The target is the iron-binding protein IscA: MAISMTEAAAQHVRRSLDGRGKGDGIRLGVRTTGCSGLAYVLEFVDEISEDDQVFESHGEKVIIDPKSLAYLDGTELDFVKEGLNEGFKFNNPNVRGECGCGESFNV

The starting binder is a 118-residue nanobody: QVQLQESGGGLVQAGGSLRLSCAGSGRISDDFALAWFRQAPGKEREFVSSIGWGGRGAVYRDSVKGRFTIARDNAANAVYLQMNSLKPEDTAVYYCAALSLDDSEDYWGQGTQVTVSS

Computed backbone of the complex, before any changes:
Amino acid sequence: MAISMTEAAAQHVRRSLDGRGKGDGIRLGVRTTGCSGLAYVLEFVDEISEDDQVFESHGEKVIIDPKSLAYLDGTELDFVKEGLNEGFKFNNPNVRGECGCGESFNV
Amino acid sequence: QVQLQESGGGLVQAGGSLRLSCAGSGRISDDFALAWFRQAPGKEREFVSSIGWGGRGAVYRDSVKGRFTIARDNAANAVYLQMNSLKPEDTAVYYCAALSLDDSEDYWGQGTQVTVSS
């Protein structure tokens, strides 16, 4: 059972938490979409719950809710810059396809 | 609405095996992840294993990987946990859960006691 971040992602998370002034890490989850697929959810975490699974990469924590684990196992969270755009990228080995909108995936 | 009922717990000697079953009273829809948790006396509840709706992506806590196998049977409306090479530290109440990815309510069973004697 393994979830990880690249160094680039960890540095971005660190900068965000520092600017925010609080937080224990970043939560990675999934939710259902109207496209009949899954979408990633990212949020900063102030409090880690009893059932949460915690993974560390490069000194930063990724927190996973049990309901999301089976869909995210083996995922690497990256942060990429493409021209003037930047954002998180999800390298998820469970993905079988993506919605045409680019915000949803299937497993 | 789904009601979950665990069965298959009991007393077993170390090195032995048990198969836990969890049956739903209504259809467990494909957008639930099915999971097993356990709680030993005086300890916090802990994740054991989960499986997604396609029957793929089975996940195990490290301490049970290679010994426990989760299986989902959507036709039987059930999830199973095959527990082999049991150790005294596996002694706990085992809970089945159906965990929704949306804002729908999660469902939990009442638990089944597993006791592993040395």
């Amino acid at each position: 059972m393994a979830i990880s971040m690249t160094e680039a992602a960890a540095q971005h998370v660190r900068r965000s938490l520092d600017g925010r002034g609080k937080g224990d890490g970043i939560r990675l989850g999934v939710r259902t979409t109207g496209c009949s697929g899954l979408a990633y959810v990212l949020e900063f975490v102030d409090e880690i719950s009893e059932d949460d699974q915690v993974f560390e990469s490069h000194g930063e924590k990724v927190i996973i809710d049990p309901k999301s684990l089976a869909y995210l196992d083996g995922t690497e969270l990256d942060f990429v810059k493409e021209g003037l755009n930047e954002g998180f990228k999800f390298n998820n080995p469970n993905v079988r396809g993506e919605c045409g909108c680019g915000e949803s995936f299937n497993v | 609405q789904v009601q979950l009922q665990e069965s298959g717990g009991g007393l077993v000697q170390a090195g032995g095996s048990l198969r836990l079953s969890c049956a739903g009273s209504g259809r467990i829809s494909d957008d639930f992840a099915l999971a097993w948790f356990r709680q030993a006396p005086g300890k916090e509840r802990e994740f054991v294993s989960s499986i997604g709706w396609g029957g793929r992506g089975a996940v195990y806590r490290d301490s049970v990987k290679g010994r426990f196998t989760i299986a989902r049977d959507n036709a039987a409306n059930a999830v199973y946990l095959q527990m082999n090479s049991l150790k005294p530290e596996d002694t706990a109440v085992y809970y089945c859960a159906a965990l929704s990815l949306d804002d729908s309510e999660d469902y939990w069973g009442q638990g089944t006691q597993v006791t592993v004697s040395s």

The site centers on a target helix running from Pro66 to Tyr71, with neighboring strands and loops. The binder meets it with its three CDR loops and part of its framework. Numbering is sequential along each chain, without an antibody scheme. All structures and outcomes here are computed, not measured, and real binding may differ.

## Variant 1

With tyrosine in place of Ala33 (CDR1), aspartate in place of Arg56 (CDR2) and tryptophan in place of Ser100 (CDR3), the binder likely ranks below the starting sequence. No reliable complex emerges. Removing the positive charge beside target Arg96 looks sensible, but the new rings may crowd target Tyr71 and Lys67. The effects cannot be separated.

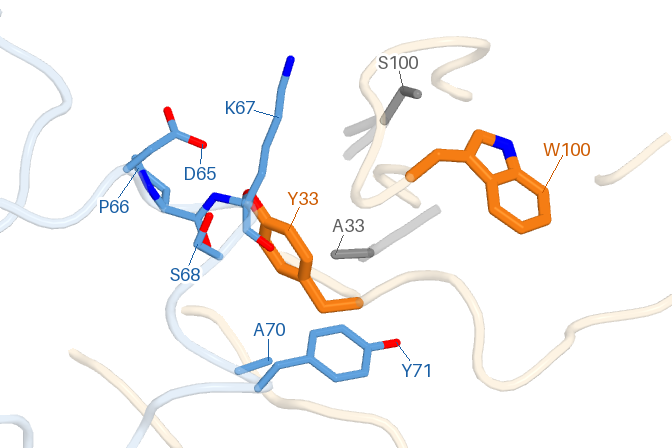
Tyr33 and Trp100 near target Lys67 and Tyr71, with old side chains gray, new ones orange and target residues blue. In every panel, a dashed line is a polar contact in that particular model; the discussion ignores those that don't recur across predictions.

## Variant 2

On this prediction, leucine in place of Ser50, isoleucine in place of Gly52 and tyrosine in place of Gly57 would make binding weaker. All three original CDR2 residues graze target Ala70. Enlarging them together leaves the placement uncertain, with no single change identifiable as the cause.

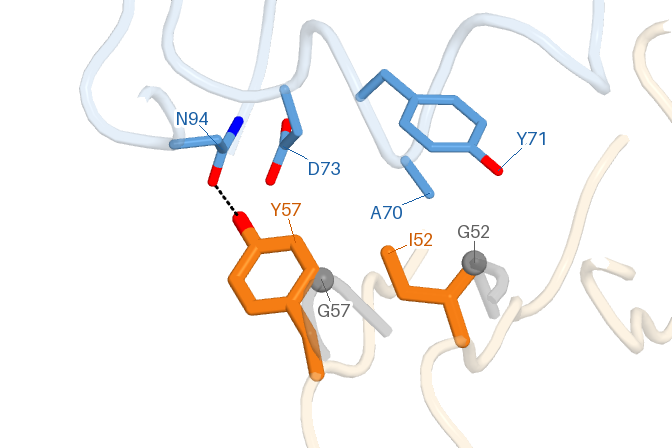
Ile52 and Tyr57 with target Ala70, Tyr71, Asp73 and Asn94.

## Variant 3

Tyrosine in place of Trp53 in CDR2 is predicted to disfavor binding. The tryptophan lies against target Leu38, Tyr71 and Val107. A smaller, more polar ring may cover this hydrophobic patch less well, and the variant has no dependable binding mode.

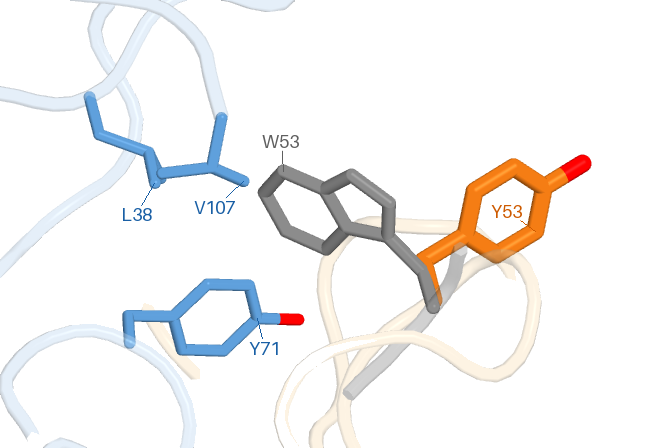
Tyr53 with target Leu38, Tyr71 and Val107.

## Variant 4

With serine in place of Leu101 in CDR3, predicted binding is reduced. The leucine nestles among target Val30, Thr32, Lys67 and Tyr71. Serine is probably too short and polar to fill that space, and the complex becomes uncertain.

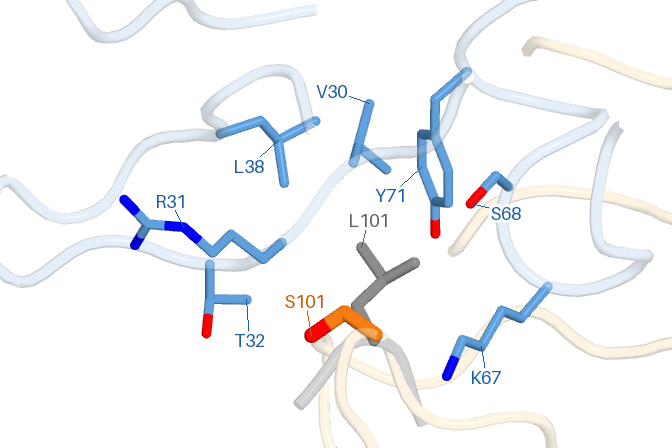
Ser101 overlaid on the parent's pose, among target Val30, Thr32, Lys67 and Tyr71.

## Variant 5

Tyrosine in place of Asp106 in CDR3 moves computed binding up. The aspartate has no stable partner, whereas tyrosine hydrogen bonds to target Asp65 and rests against Pro66 and Lys67. A neutral donor plausibly suits the acidic neighbor better. Elsewhere, binder Asp102 gains a hydrogen bond to target Thr32, and binder Phe47 reaches target Met1. This becomes the parent sequence.

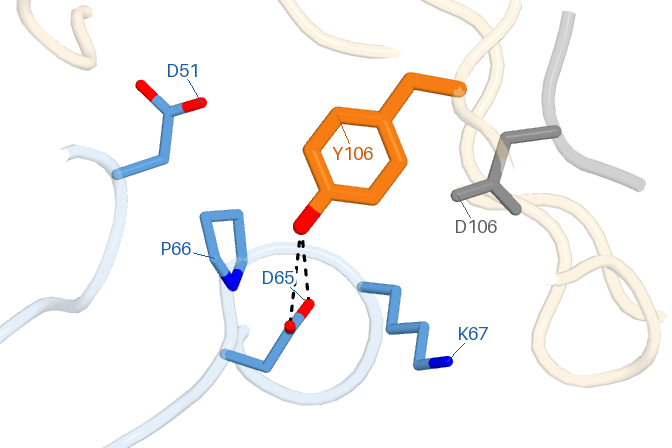
Tyr106 with target Asp65, Pro66 and Lys67.

## Variant 6

The model suggests that glycine in place of Ser100 leaves affinity lower than before, with no trustworthy pose. The serine only brushes target Lys67, so contacts explain little. Glycine may make CDR3 too flexible.

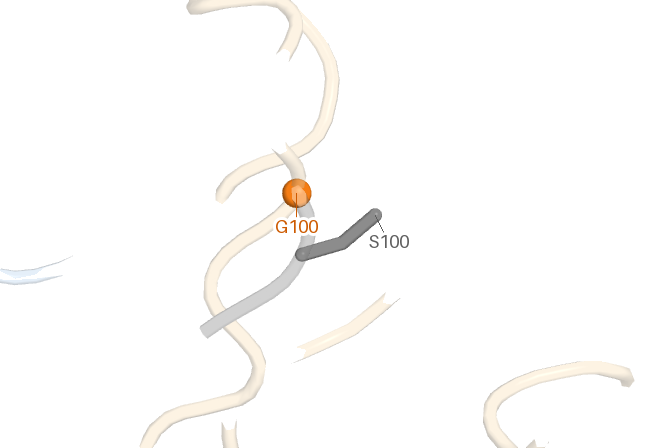
Gly100, with no target residue near enough to draw.

## Variant 7

With phenylalanine in place of Ser50, the binder likely ranks below the parent sequence. Serine just touches target Ala70, while the ring presses on Leu69, Ala70 and Asp73. The binder also sits differently, suggesting that the bulk displaces it.

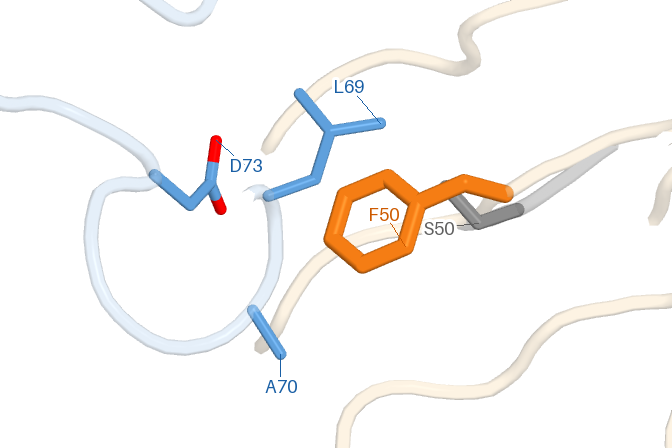
Phe50 with target Leu69, Ala70 and Asp73, the parent overlaid on the new pose.

## Variant 8

On this prediction, threonine in place of Asp102 in CDR3 would make binding much weaker. The aspartate hydrogen bonds to target Thr32, and shorter, uncharged threonine may be unable to substitute. No convincing complex is predicted.

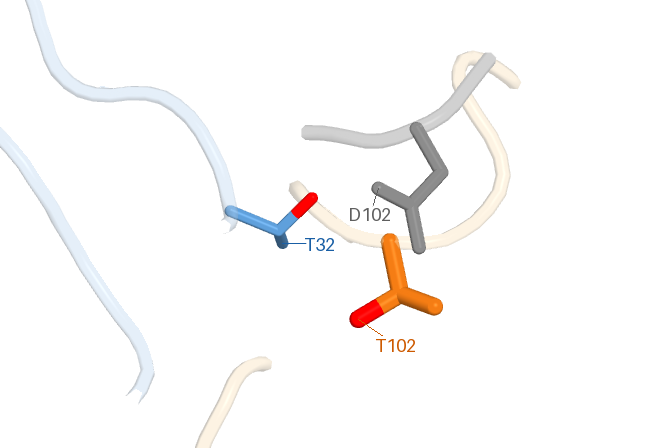
Thr102 with target Thr32.

## Variant 9

Isoleucine in place of Leu99 in CDR3 is predicted to strongly disfavor binding. Leucine fits against target Pro66 and Lys67, while its isomer yields no reliable placement. Shape seems to matter, since isoleucine is similarly hydrophobic but branches closer to the backbone.

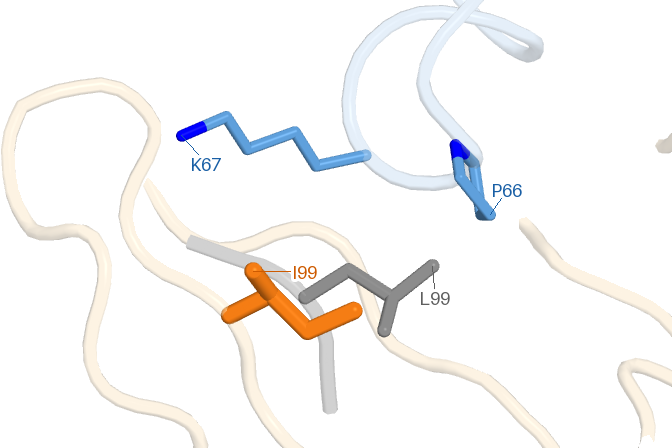
Ile99 with target Pro66 and Lys67.

## Variant 10

With tyrosine in place of Arg56, arginine in place of Leu101 and phenylalanine in place of Tyr106, predicted binding is sharply reduced and the pose is unresolved. Arg101 would bring positive charge into a largely nonpolar space beside target Lys67, and Phe106 cannot hydrogen bond to target Asp65. Either could outweigh any relief from removing the charge near target Arg96.

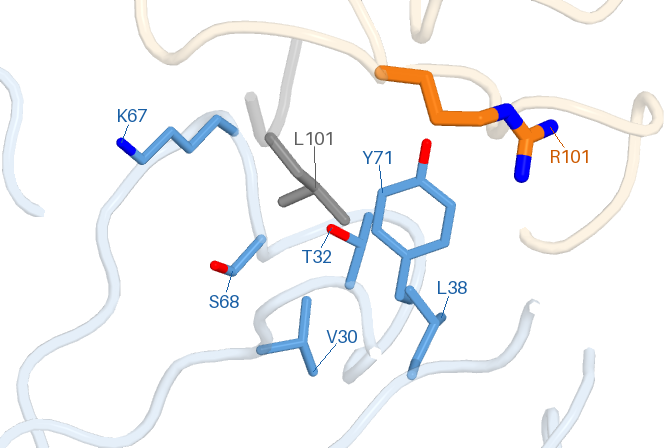
Arg101 overlaid on the parent's pose, among target Val30, Thr32, Lys67 and Tyr71.

## Variant 11

Phenylalanine in place of Tyr106, alone this time, moves computed binding far down and leaves no dependable complex. Only the hydroxyl is removed, which points to its hydrogen bond with target Asp65 as important.

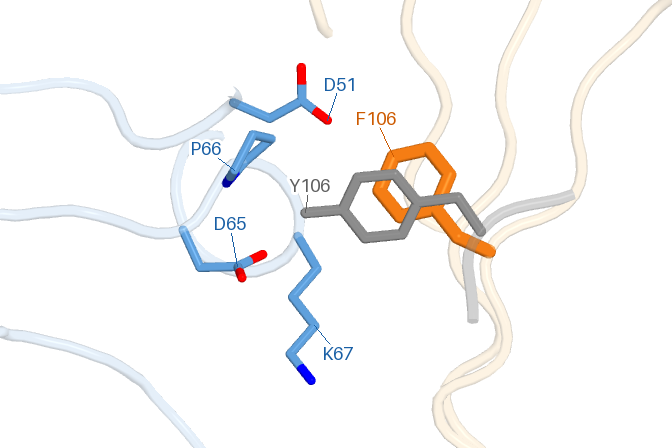
Phe106 overlaid on the parent's pose, near target Asp65, Pro66 and Lys67.

## Variant 12

The model suggests that isoleucine in place of Gly52, on its own, leaves affinity much higher than before. Glycine only skims target Ala70, whereas isoleucine sits against Ala70 and Tyr71, apparently filling a hydrophobic gap. Binder Asp31 gains contact with target Thr32, though binder Trp53 leaves target Leu38 and Tyr71, and binder Tyr106 leaves target Lys67.

Variant 2 includes this change too, but with two others and without Tyr106, so context evidently matters. Ile52 joins the parent sequence.

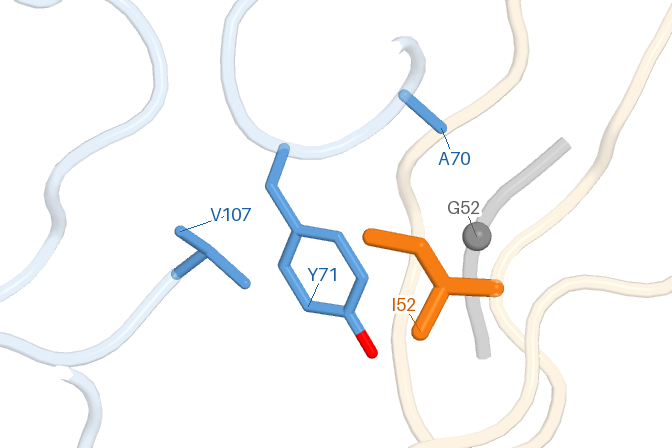
Ile52 with target Ala70, Tyr71 and Val107.

## Variant 13

With threonine in place of Ala33, glycine in place of Arg56 and arginine in place of Gly57, the binder likely ranks above the parent sequence. Arg57 lies along target Asn94 and hydrogen bonds to it, where glycine only grazed Ala70. Gly56 removes a positive charge near target Arg96, and Thr33 lightly touches target Pro66, Lys67 and Tyr71. Binder Val59 loses contact with target Met1. No change can be credited alone, and all three carry forward.

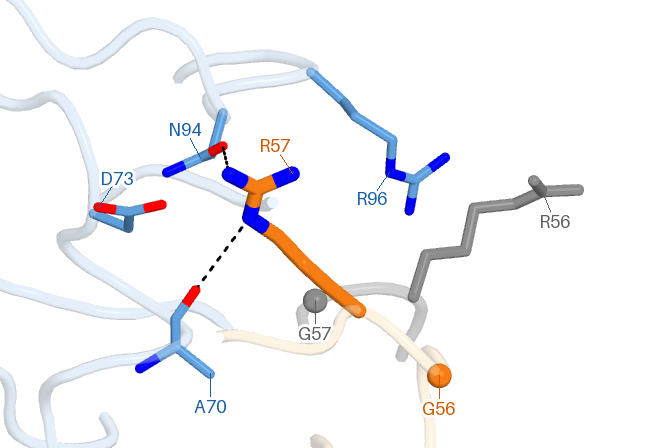
Arg57 and Gly56 with target Asp73, Asn94 and Arg96.

## Variant 14

On this prediction, histidine in place of Arg57, arginine in place of Ser100 and methionine in place of Tyr106 would make binding weaker. The hydrogen bonds to target Asn94 and Asp65 disappear, and Arg100, like serine, only brushes target Lys67. Binder Asp31 loses its hold on target Thr32 and Tyr71, and binder Arg45 its salt bridge to target Glu50. Several of these losses may contribute.

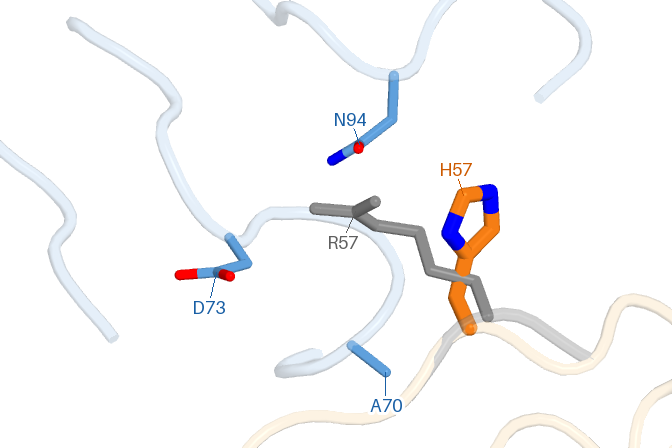
His57 with target Ala70, Asp73 and Asn94.

## Variant 15

Tryptophan in place of Leu101 is predicted to strongly disfavor binding. It keeps leucine's partners and adds target Arg31, but binder Asp103 loses a backbone hydrogen bond to target Lys67, and binder Tyr106 lifts off target Pro66. With serine also unfavorable, the space appears sized for leucine.

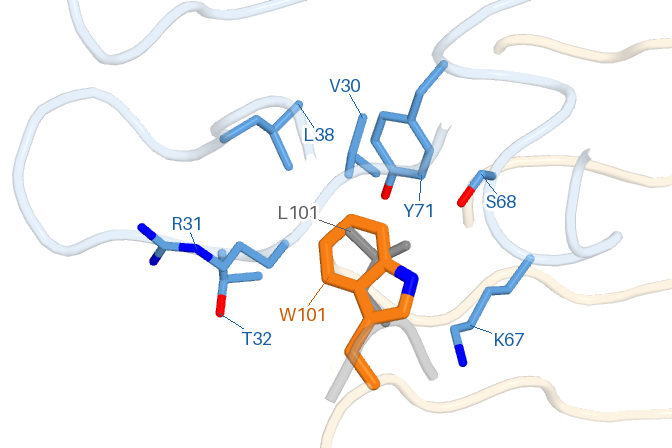
Trp101 among target Val30, Arg31, Thr32, Lys67 and Tyr71.

## Variant 16

With tryptophan in place of Asp31 in CDR1, predicted binding is greatly reduced. It retains aspartate's contact with target Thr32 and the backbone hydrogen bond to Tyr71, and adds packing against Ser36, Leu38 and Tyr71. These contacts do not explain the loss.

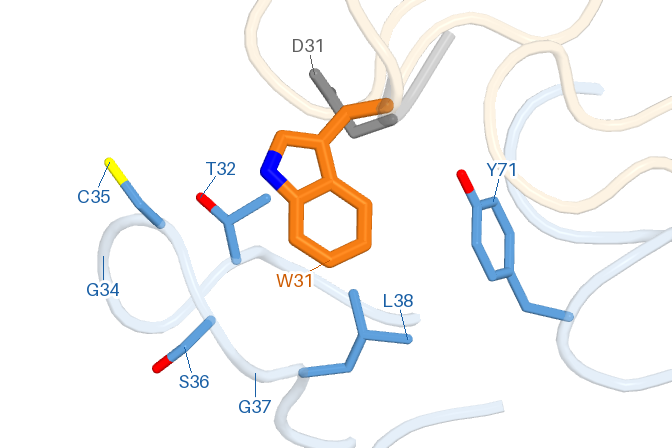
Trp31 with target Thr32, Ser36, Leu38 and Tyr71.

## Variant 17

Aspartate in place of Ser50 moves computed binding far down, with no reliable pose. Serine sits at the edge of target Ala70, where burying a charge is probably costly. Every replacement tried here is larger than serine, so space may also be limiting.

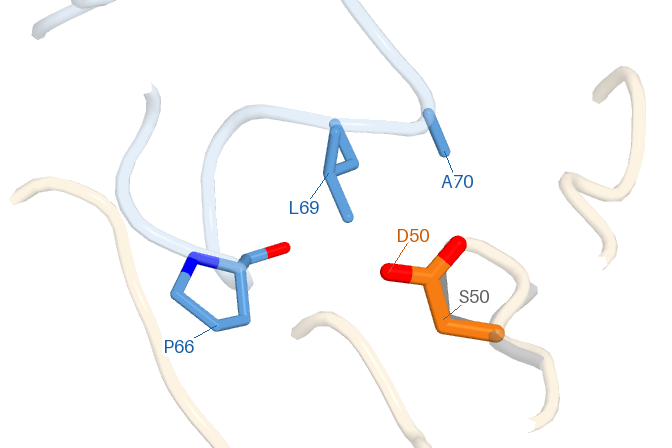
Asp50 overlaid on the parent's pose, near target Pro66, Leu69 and Ala70.

## The resulting design

The best design is variant 13: QVQLQESGGGLVQAGGSLRLSCAGSGRISDDFTLAWFRQAPGKEREFVSSIIWGGGRAVYRDSVKGRFTIARDNAANAVYLQMNSLKPEDTAVYYCAALSLDDSEYYWGQGTQVTVSS

It carries Thr33, Ile52, Gly56, Arg57 and Tyr106. Its predicted binding is far better than the starting sequence's, and its interface is modelled with confidence.

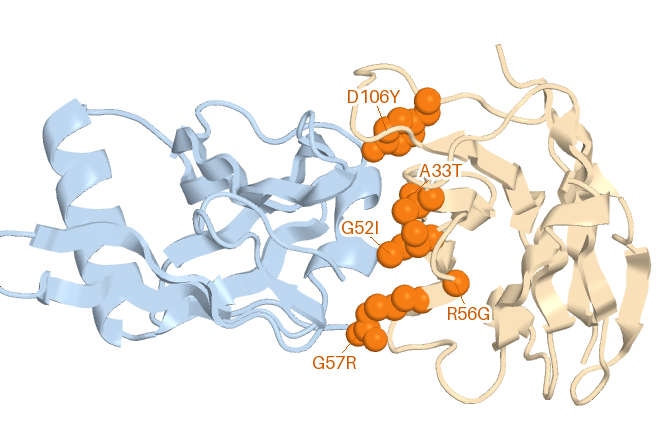
The final complex, target pale blue and binder pale orange, with changed side chains as orange spheres.

## What the target wants

The predictions favor closely fitted hydrophobic side chains around the target helix: isoleucine at binder position 52 against Ala70 and Tyr71, leucine at 99 against Pro66 and Lys67, and leucine at 101 between the helix and Val30 and Thr32. Binder Phe37, Phe47 and Val59 extend this surface, and binder Arg45 pairs with target Glu50 and Asp51, though these positions are untested.

Around that core, they favor specific hydrogen bonds: binder Tyr106 to target Asp65, binder Asp102 to target Thr32 and, less certainly, binder Arg57 to target Asn94. They also favor keeping the binder's Asp31, Ser50, Ser100 and, on evidence from the starting sequence, Trp53.

The changes to avoid, on these predictions, are bulk or negative charge at binder position 50, tryptophan at 31 or 101, serine at 101, isoleucine at 99, glycine at 100 and loss of the hydroxyl at 106. Added contact alone does not ensure better predicted binding.